A single tyrosine is the only aromatic side chain in this site on a DUF7674 domain-containing protein from an unclassified Caulobacter. It shares the site with several acidic residues and a few nonpolar ones. The binder was a helical minibinder of 71 residues. All structures and effects on binding described here came from computation, not experiment.

Target sequence: MSDLHRSEHRLFEALIQADGALKATVEENRDDAGELLEYPYLGDVASYVAGLANSAEGQGSLNAILAALEDALDGDEHVTNLVCVGFLEMLKANGGLATVRARFGPRLGFWADTV

Starting binder: SSEERLAALKRLLEAFADAPPEDRPEIIKRIVEEFRKLGPDDRREFRKYMYKFFKARGDDEGYFELYIALQ

The predicted pose of the binder on its target:
């Protein structure tokens, strides 16, 4: 199995472990053949994160999801594009970026400054 | 109707994909205008359609250009 496939797979597993509610989000983003459409999925993760930021109960999940995204930014260009374009651009567009920016680790923070 | 708007967006998507790069900015403007009039569920459905559309054509550059514009 190529390193590209393993890195993306690790991110998706880590996101579900961070918050099991994302299982439903995965299913909403499958095509008719059952393939996960990763860019739309990460966009929906961004929307979910923005919602968690406004919830006292959601802070643990918020931090866990952001940690999963931080850990995934290990230098792989494909996963970096997925996080930047799929997650960070949507989070900026929905207003959530300003709300959660202070919680970002150094990798996520670096890329957030580029979107 | 939202059905008519999605159909128009799909036609604009074909026009965008077939257009030379110098014509794409104008088509993007029209796509963004129509996309912004969609509700959240229809936006999600269009983003899924769009990803599959460009993937089937092998046009990663077109996909990323448009995806960024819709954010």
């Amino acid at each position: 199995m190529s390193d590209l496939h393993r890195s993306e797979h690790r991110l998706f597993e880590a996101l579900i472990q961070a918050d099991g509610a994302l299982k439903a989000t995965v299913e909403e983003n499958r095509d008719d053949a059952g393939e996960l459409l990763e860019y739309p999925y990460l966009g929906d993760v961004a929307s979910y994160v923005a919602g968690l930021a406004n919830s006292a109960e959601g802070q643990g999940s918020l931090n866990a999801i952001l940690a999963a995204l931080e850990d995934a930014l290990d230098g792989d260009e494909h996963v970096t594009n997925l996080v930047c374009v799929g997650f960070l651009e949507m989070l900026k567009a929905n207003g959530g970026l300003a709300t959660v920016r202070a919680r970002f680790g150094p990798r996520l923070g670096f890329w957030a400054d580029t979107v | 109707s939202s059905e008519e708007r999605l159909a128009a967006l799909k036609r604009l998507l074909e026009a965008f994909a077939d257009a030379p790069p110098e014509d794409r900015p104008e088509i993007i403007k029209r796509i963004v205008e129509e996309f912004r009039k969609l509700g959240p569920d229809d936006r999600r459905e269009f983003r899924k359609y769009m990803y599959k559309f460009f993937k089937a054509r092998g046009d990663d550059e077109g996909y990323f250009e448009l995806y960024i514009a819709l954010q």

The starting binder met the target mainly through its third and fourth helices. Each trial altered the best design so far and was compared with it.

## Trial 1: position 15

The first trial put glutamate in place of Ala15, a residue of the binder's first helix with no stable target contact. The ranking stayed about the same, and the replacement was dropped. The glutamate made no contact either, though binder Gln71 now touched target Ala93.

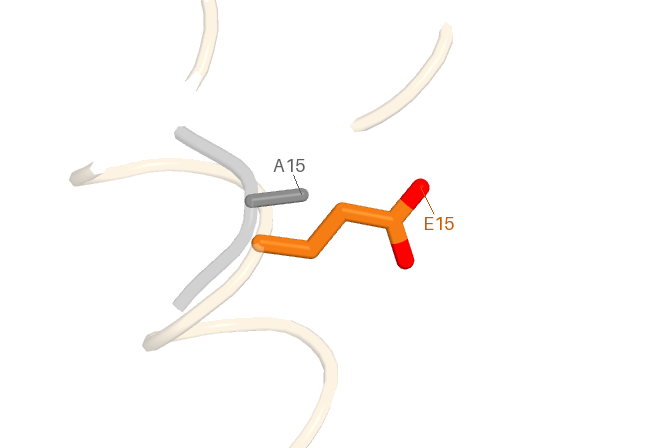
Glutamate in place of Ala15, with the old side chain gray and the new one orange; target residues, blue in these close-ups, are too distant to appear. In every panel, a dashed line is a polar contact in that particular model; the text goes by what most predictions agree on, which may be fewer bonds.

## Trial 2: position 7

Proline went in place of Ala7, also in the first helix and away from the target. Computed binding was essentially unchanged, so alanine stayed. The proline touched no target residue. Elsewhere, binder Arg44 reached target Glu28 and binder Lys48 hydrogen-bonded to the backbone of target Arg30, while binder Tyr51 and Tyr67 lost some contacts.

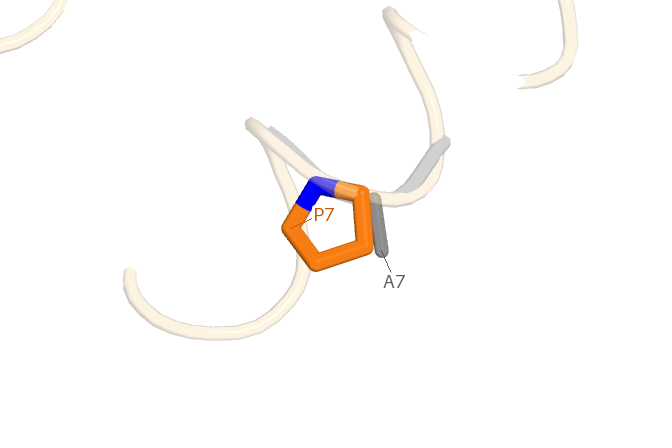
Proline in place of Ala7, with no target residue near enough to draw.

## Trial 3: positions 47, 52, 64 and 71

The binder received lysine in place of Arg47, arginine in place of Lys52, leucine in place of Phe64 and arginine in place of Gln71. Arg47 and Lys52 had formed salt bridges with target Asp44 and Asp31, respectively. Phe64 had rested on target Tyr39, and Gln71 on Glu89 and Met90.

The variant ranked worse and was dropped. It could not be placed reliably on the target, and no single replacement could be blamed.

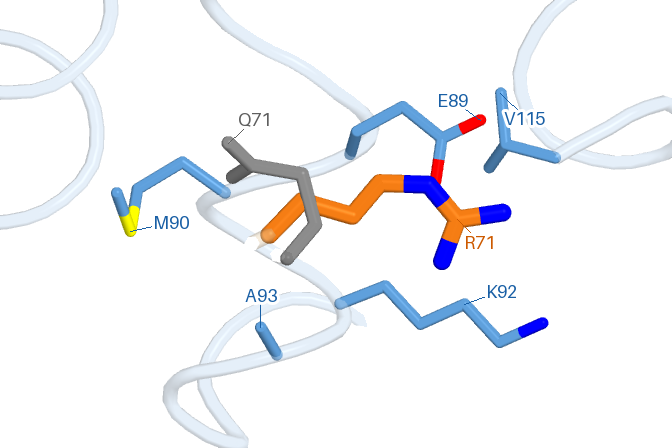
Arginine in place of Gln71, overlaid on the earlier pose near target Glu89, Met90 and Ala93.

## Trial 4: position 52

Tyrosine went in place of Lys52, a third-helix residue that lay against target Leu37 and paired with Asp31. This scored below the best design so far and was not kept. The modelled binding mode became uncertain. Tyrosine has no positive charge to offer an aspartate, which may explain the loss.

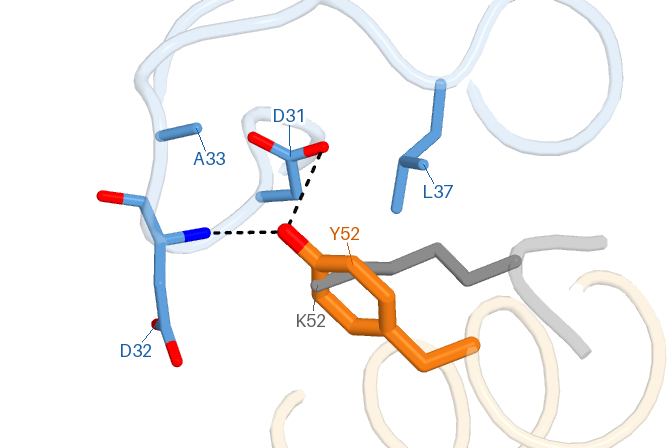
Tyrosine in place of Lys52, near target Asp31 and Leu37.

## Trial 5: position 51

This trial put valine in place of Tyr51, which lay across target Leu37, Glu38 and Pro40 and hydrogen-bonded to Glu38. Computed binding went down, so tyrosine stayed. No dependable arrangement of the complex emerged. Valine is probably too short to cover that surface, and it has no hydroxyl for the glutamate.

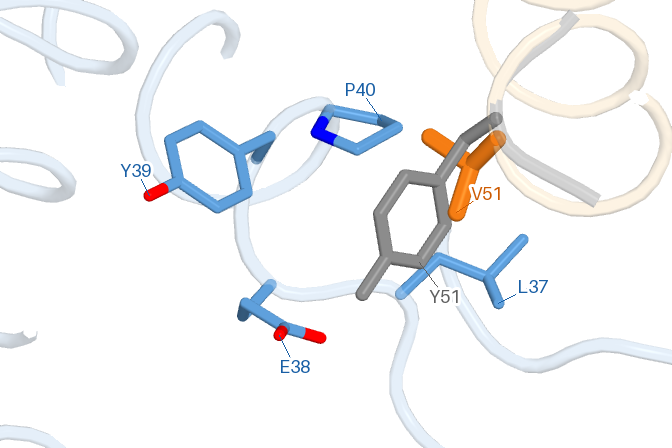
Valine in place of Tyr51, overlaid on the earlier pose beside target Leu37 through Pro40.

## Trial 6: position 44

Threonine went in place of the binder's Arg44, which formed a salt bridge with the target's Asp44. The replacement was computed to be unfavorable and was discarded. The binder's position was left in doubt, plausibly because a short, neutral side chain could not maintain the ion pair.

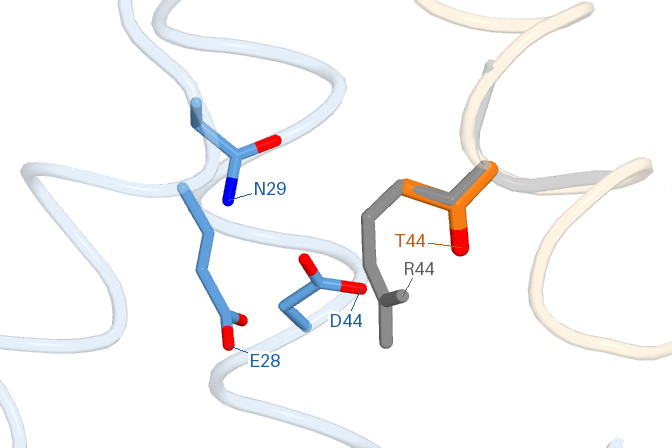
Threonine in place of Arg44, overlaid on the earlier pose near target Glu28, Asn29 and Asp44.

## Trial 7: position 63

In the fourth helix, leucine went in place of Tyr63, which leaned on target Tyr39. The design ranked worse and was set aside. Its placement was too uncertain to yield contacts. A flat ring may suit this patch better than a branched aliphatic chain.

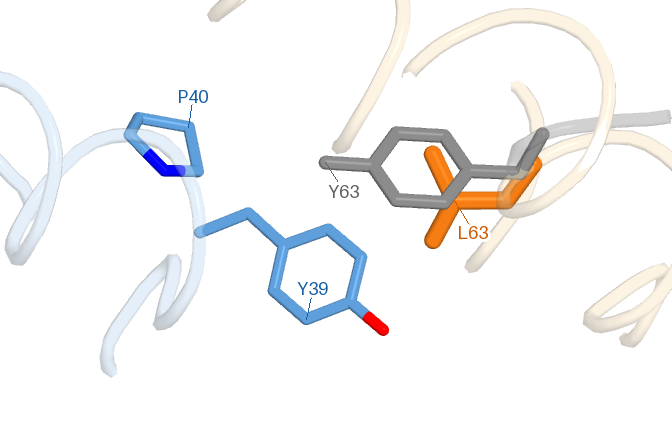
Leucine in place of Tyr63, near target Tyr39 and Pro40.

## Trial 8: positions 51, 64, 67 and 68

The binder took leucine in place of Tyr51, tryptophan in place of Phe64, histidine in place of Tyr67 and valine in place of Ile68. Tyr51 and Phe64 had covered the target's surface from Leu37 to Pro40. Tyr67 had hydrogen-bonded to the backbone of target Val85 and Gly86, and Ile68 had grazed Glu89.

Computed binding fell, and none was kept. The complex had no trustworthy geometry. Losing Tyr51 may have contributed, as in trial 5, but its effect was not isolated.

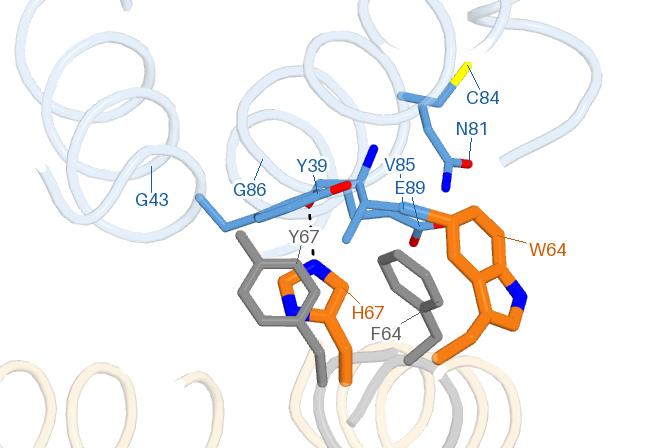
Histidine in place of Tyr67 and tryptophan in place of Phe64, near target Tyr39, Val85, Gly86 and Glu89.

## Trial 9: position 67

Methionine went in place of Tyr67, the fourth-helix residue that rested on target Val85 and Gly86 and hydrogen-bonded to their backbone. The variant ranked far better and became the best design so far.

Met67 gave up those contacts and settled against target Met90. A flexible, unbranched side chain probably fitted this nonpolar spot better than a rigid ring. Binder Arg44, Lys48 and Gln71 also gained contacts with target Glu28, Arg30 and Ala93, respectively, but these had appeared in trials 1 and 2 without benefit.

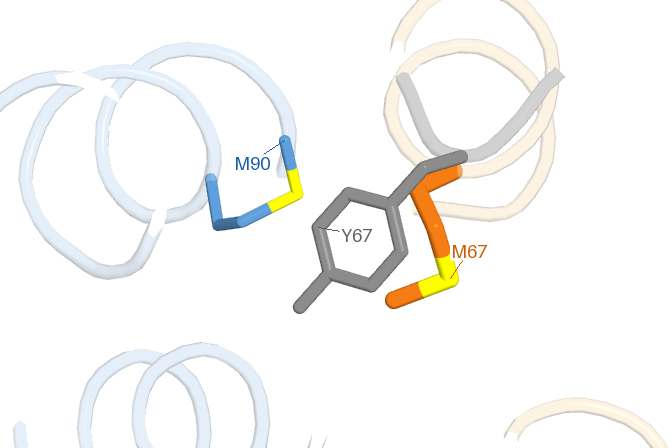
Methionine in place of Tyr67, beside target Met90.

## Trial 10: position 60

Leucine went in place of Asp60, a fourth-helix residue with no lasting target contact. Computed binding rose sharply, and the replacement was carried forward. Leu60 made no stable contact either, so contacts did not explain the gain. Removing a negative charge may have helped against an acidic site, or leucine may have steadied the helix.

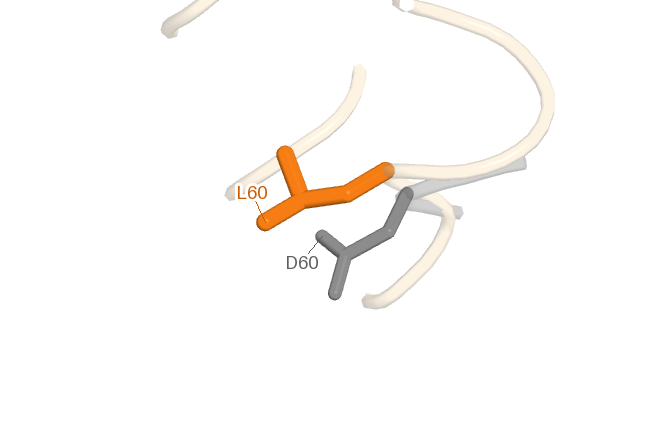
Leucine in place of Asp60, with no target residue within drawing range.

## Trial 11: position 48

Arginine went in place of Lys48, which hydrogen-bonded to the backbone of target Glu28 and Arg30 and lay along Asn29 and Leu37. The design scored far below the best so far, and lysine was retained. The complex could no longer be modelled with confidence. The charge was unchanged, so shape was the likely problem: lysine's compact amino group may fit among backbone carbonyls where a broad guanidinium does not.

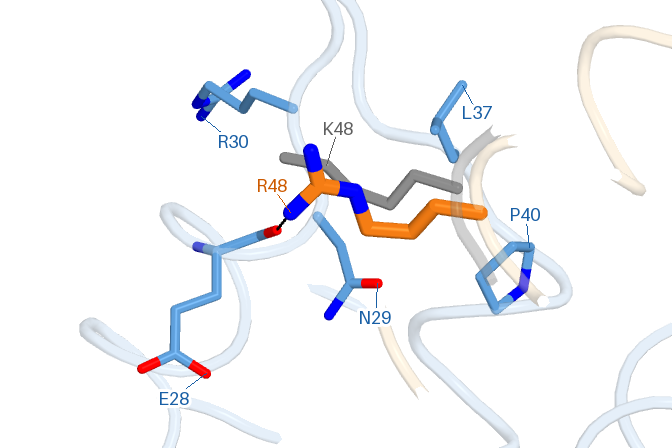
Arginine in place of Lys48, near target Glu28, Asn29, Arg30 and Leu37.

## Trial 12: positions 47, 52, 64 and 67

This trial combined proline in place of Arg47, tyrosine in place of Lys52, lysine in place of Phe64 and arginine in place of Met67. The first two original residues had paired with target Asp44 and Asp31. Phe64 had touched target Tyr39 and Val85, and Met67 had touched Met90.

The combination was computed to be strongly unfavorable and was dropped. Lys64 and Arg67 formed new salt bridges with target Glu89 and Asp44, while Tyr52 hydrogen-bonded to Asp31 and Pro47 lost contact. The new ion pairs apparently could not offset some mix of lost nonpolar packing, lost salt bridges and a proline within a helix.

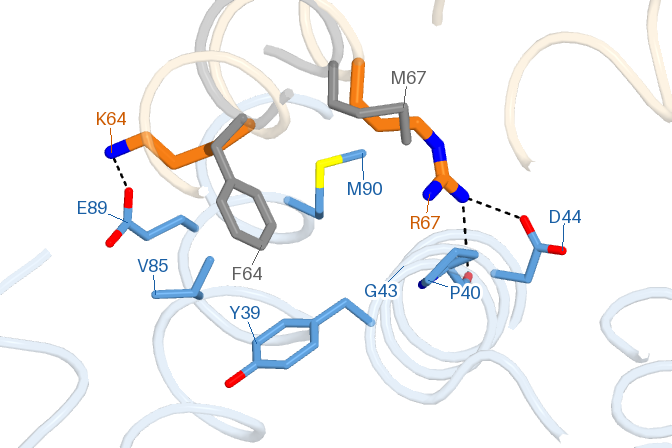
Lysine in place of Phe64 and arginine in place of Met67, near target Tyr39, Asp44, Glu89 and Met90.

## Trial 13: positions 35, 37, 49 and 54

The binder's second helix received tyrosine in place of Phe35 and alanine in place of Lys37. Its third received isoleucine in place of Tyr49 and leucine in place of Phe54. None of the original residues had stable target contacts.

The variant ranked better, and all four were carried forward. The new residues also stayed off the target. Better packing within the binder is one possible reason, but no replacement could be credited individually.

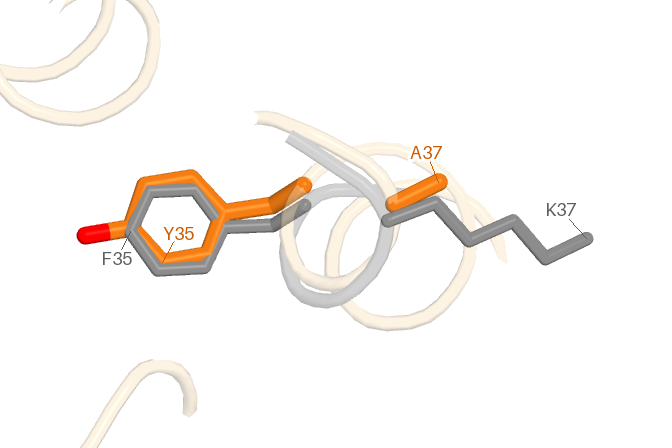
Tyrosine in place of Phe35 and alanine in place of Lys37, with no target residue close enough to show.

## Trial 14: position 67

Leucine went in place of Met67, which lay against target Met90. Computed binding dropped steeply, so methionine stayed. Leu67 still touched Met90, leaving the contacts no guide to the loss. With tyrosine also inferior here, methionine's slender, flexible shape probably mattered more than nonpolar character alone.

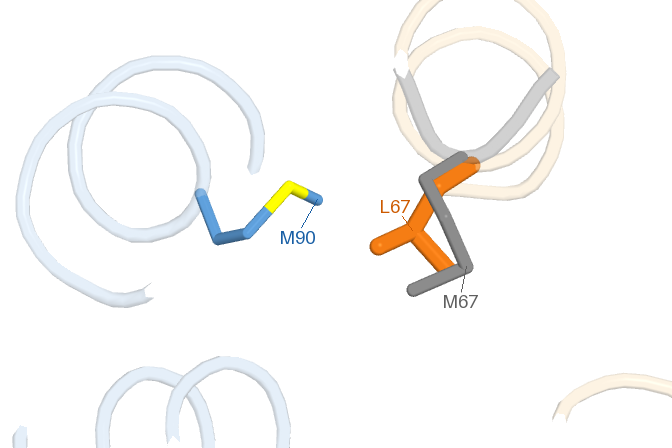
Leucine in place of Met67, beside target Met90.

## Trial 15: position 16

Tyrosine went in place of Phe16, a first-helix residue clear of the target. The design scored about level with the best so far and was not adopted. The added hydroxyl found no partner on the target.

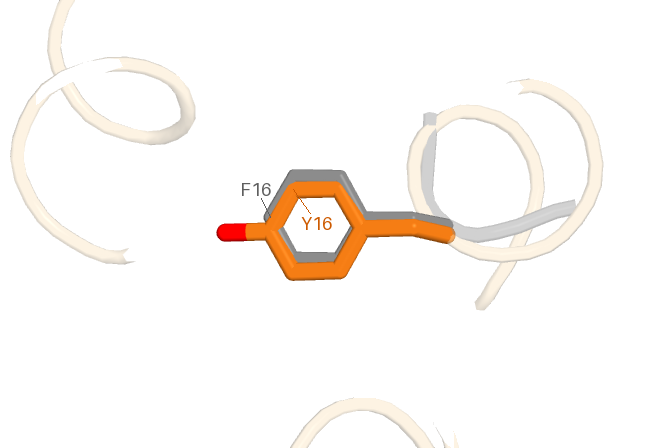
Tyrosine in place of Phe16, with no target residue near enough to appear.

## Trial 16: positions 44, 55, 64 and 68

The binder took lysine in place of Arg44, serine in place of Lys55, tyrosine in place of Phe64 and valine in place of Ile68. Arg44 had bridged target Glu28 and Asp44, and Lys55 had paired with Glu38. Phe64 had rested on target Tyr39 and Val85, and Ile68 on Met90 and Ala93.

The variant ranked far worse and was discarded. Lys44 kept the Asp44 salt bridge and hydrogen-bonded to Asn29, but lost Glu28. Ser55 made no stable contact, Tyr64 added Met90, and Val68 only brushed its partners. Lost salt bridges and thinner packing could both have contributed.

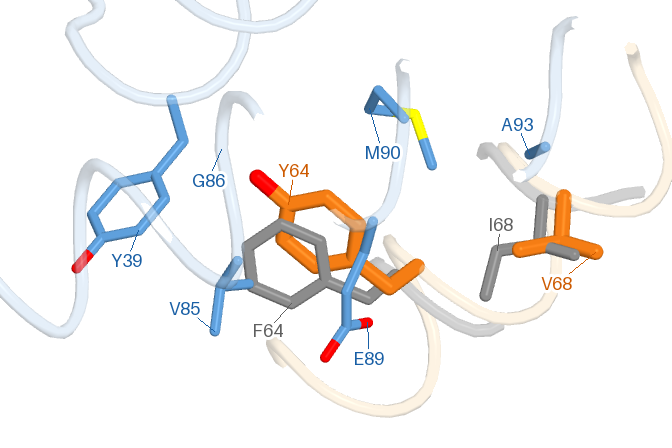
Tyrosine in place of Phe64 and valine in place of Ile68, near target Tyr39, Val85, Met90 and Ala93.

## Trial 17: positions 2, 6, 15 and 21

This trial put alanine in place of Ser2, methionine in place of Leu6, glutamate in place of Ala15 and leucine in place of Pro21. All lay in the binder's first two helices, without stable target contacts. Computed binding hardly moved, and none was kept. The new side chains likewise stayed out of the interface.

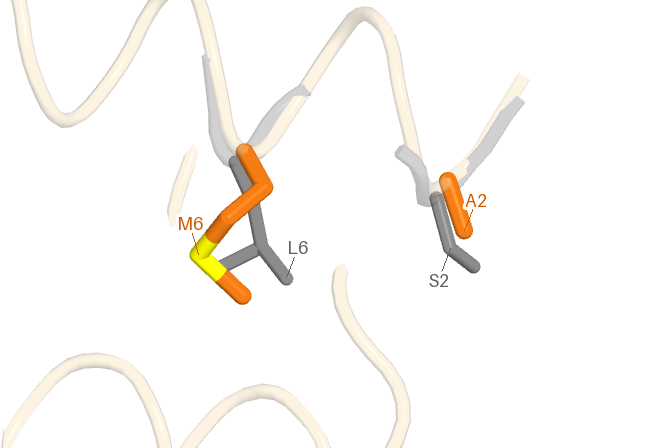
Alanine in place of Ser2 and methionine in place of Leu6, with no target residue in drawing range.

## Trial 18: positions 52, 55, 64 and 68

The binder received arginine in place of Lys52, arginine in place of Lys55, leucine in place of Phe64 and glutamate in place of Ile68. The lysines had paired with target Asp31 and Glu38, respectively. Phe64 had touched target Tyr39 and Val85, and Ile68 had touched Met90 and Ala93.

The result scored far below the best design so far and was dropped. Arg55 bridged Asp31 and Glu38, but Arg52 only skimmed the target, and binder Arg47 lost its salt bridge. Leu64 kept the old partners, while Glu68 lost contact. A carboxylate probably suited that nonpolar spot poorly, though its effect was not isolated.

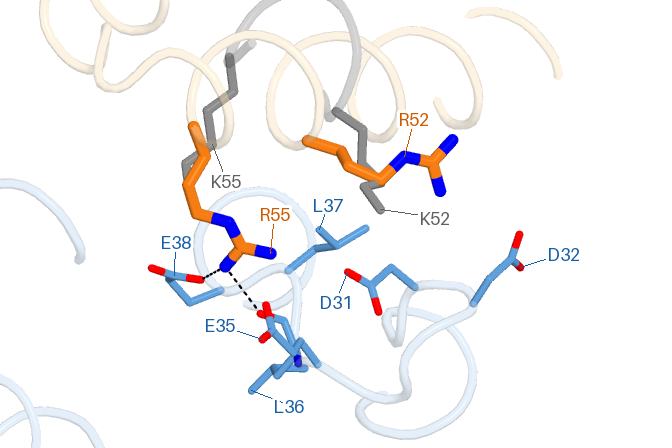
Arginine in place of both Lys55 and Lys52, near target Asp31, Leu37 and Glu38.

## The final design

The best design overall came from trial 13 and carried Tyr35, Ala37, Ile49, Leu54, Leu60 and Met67. It ranked far better than the start, with a confidently predicted interface.

Final binder: SSEERLAALKRLLEAFADAPPEDRPEIIKRIVEEYRALGPDDRREFRKIMYKFLKARGDLEGYFELMIALQ

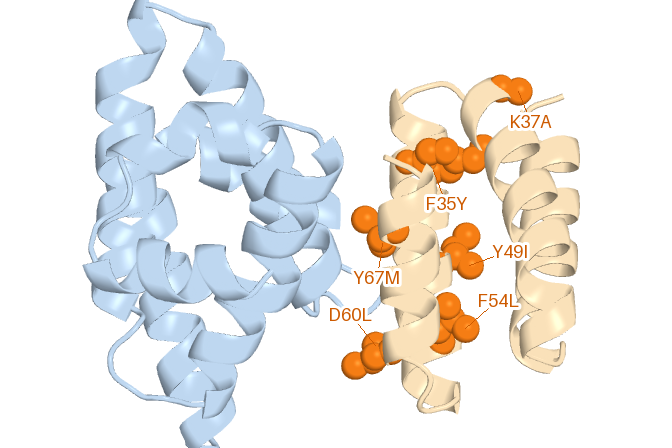
The final complex, with the target pale blue, the binder pale orange and side chains that differ from the start as orange spheres.

## What the target wants

The predictions favored a positively charged third helix facing the target's acidic residues. Binder Arg44 paired with Glu28 and Asp44, Arg47 with Asp44, Lys52 with Asp31 and Lys55 with Glu38, although positions 47 and 55 were never tested alone. Position 48 favored lysine, bonded to the target backbone, and position 51 a tyrosine spanning Leu37 to Pro40.

On the fourth helix, the predictions favored methionine at position 67 against target Met90, and tyrosine at 63 near Tyr39 and Pro40. Binder Phe64 and Ile68 completed this largely nonpolar face, but were replaced only in groups. Away from direct contact, leucine was strongly preferred to aspartate at position 60.

The predictions argued against shrinking Arg44 or Tyr51, removing the charge of Lys52, and assuming that similar residues are interchangeable: arginine at 48 and leucine at 67 both ranked far worse. Variants that put charges at 64, 67 or 68 also fared poorly, though always alongside other replacements.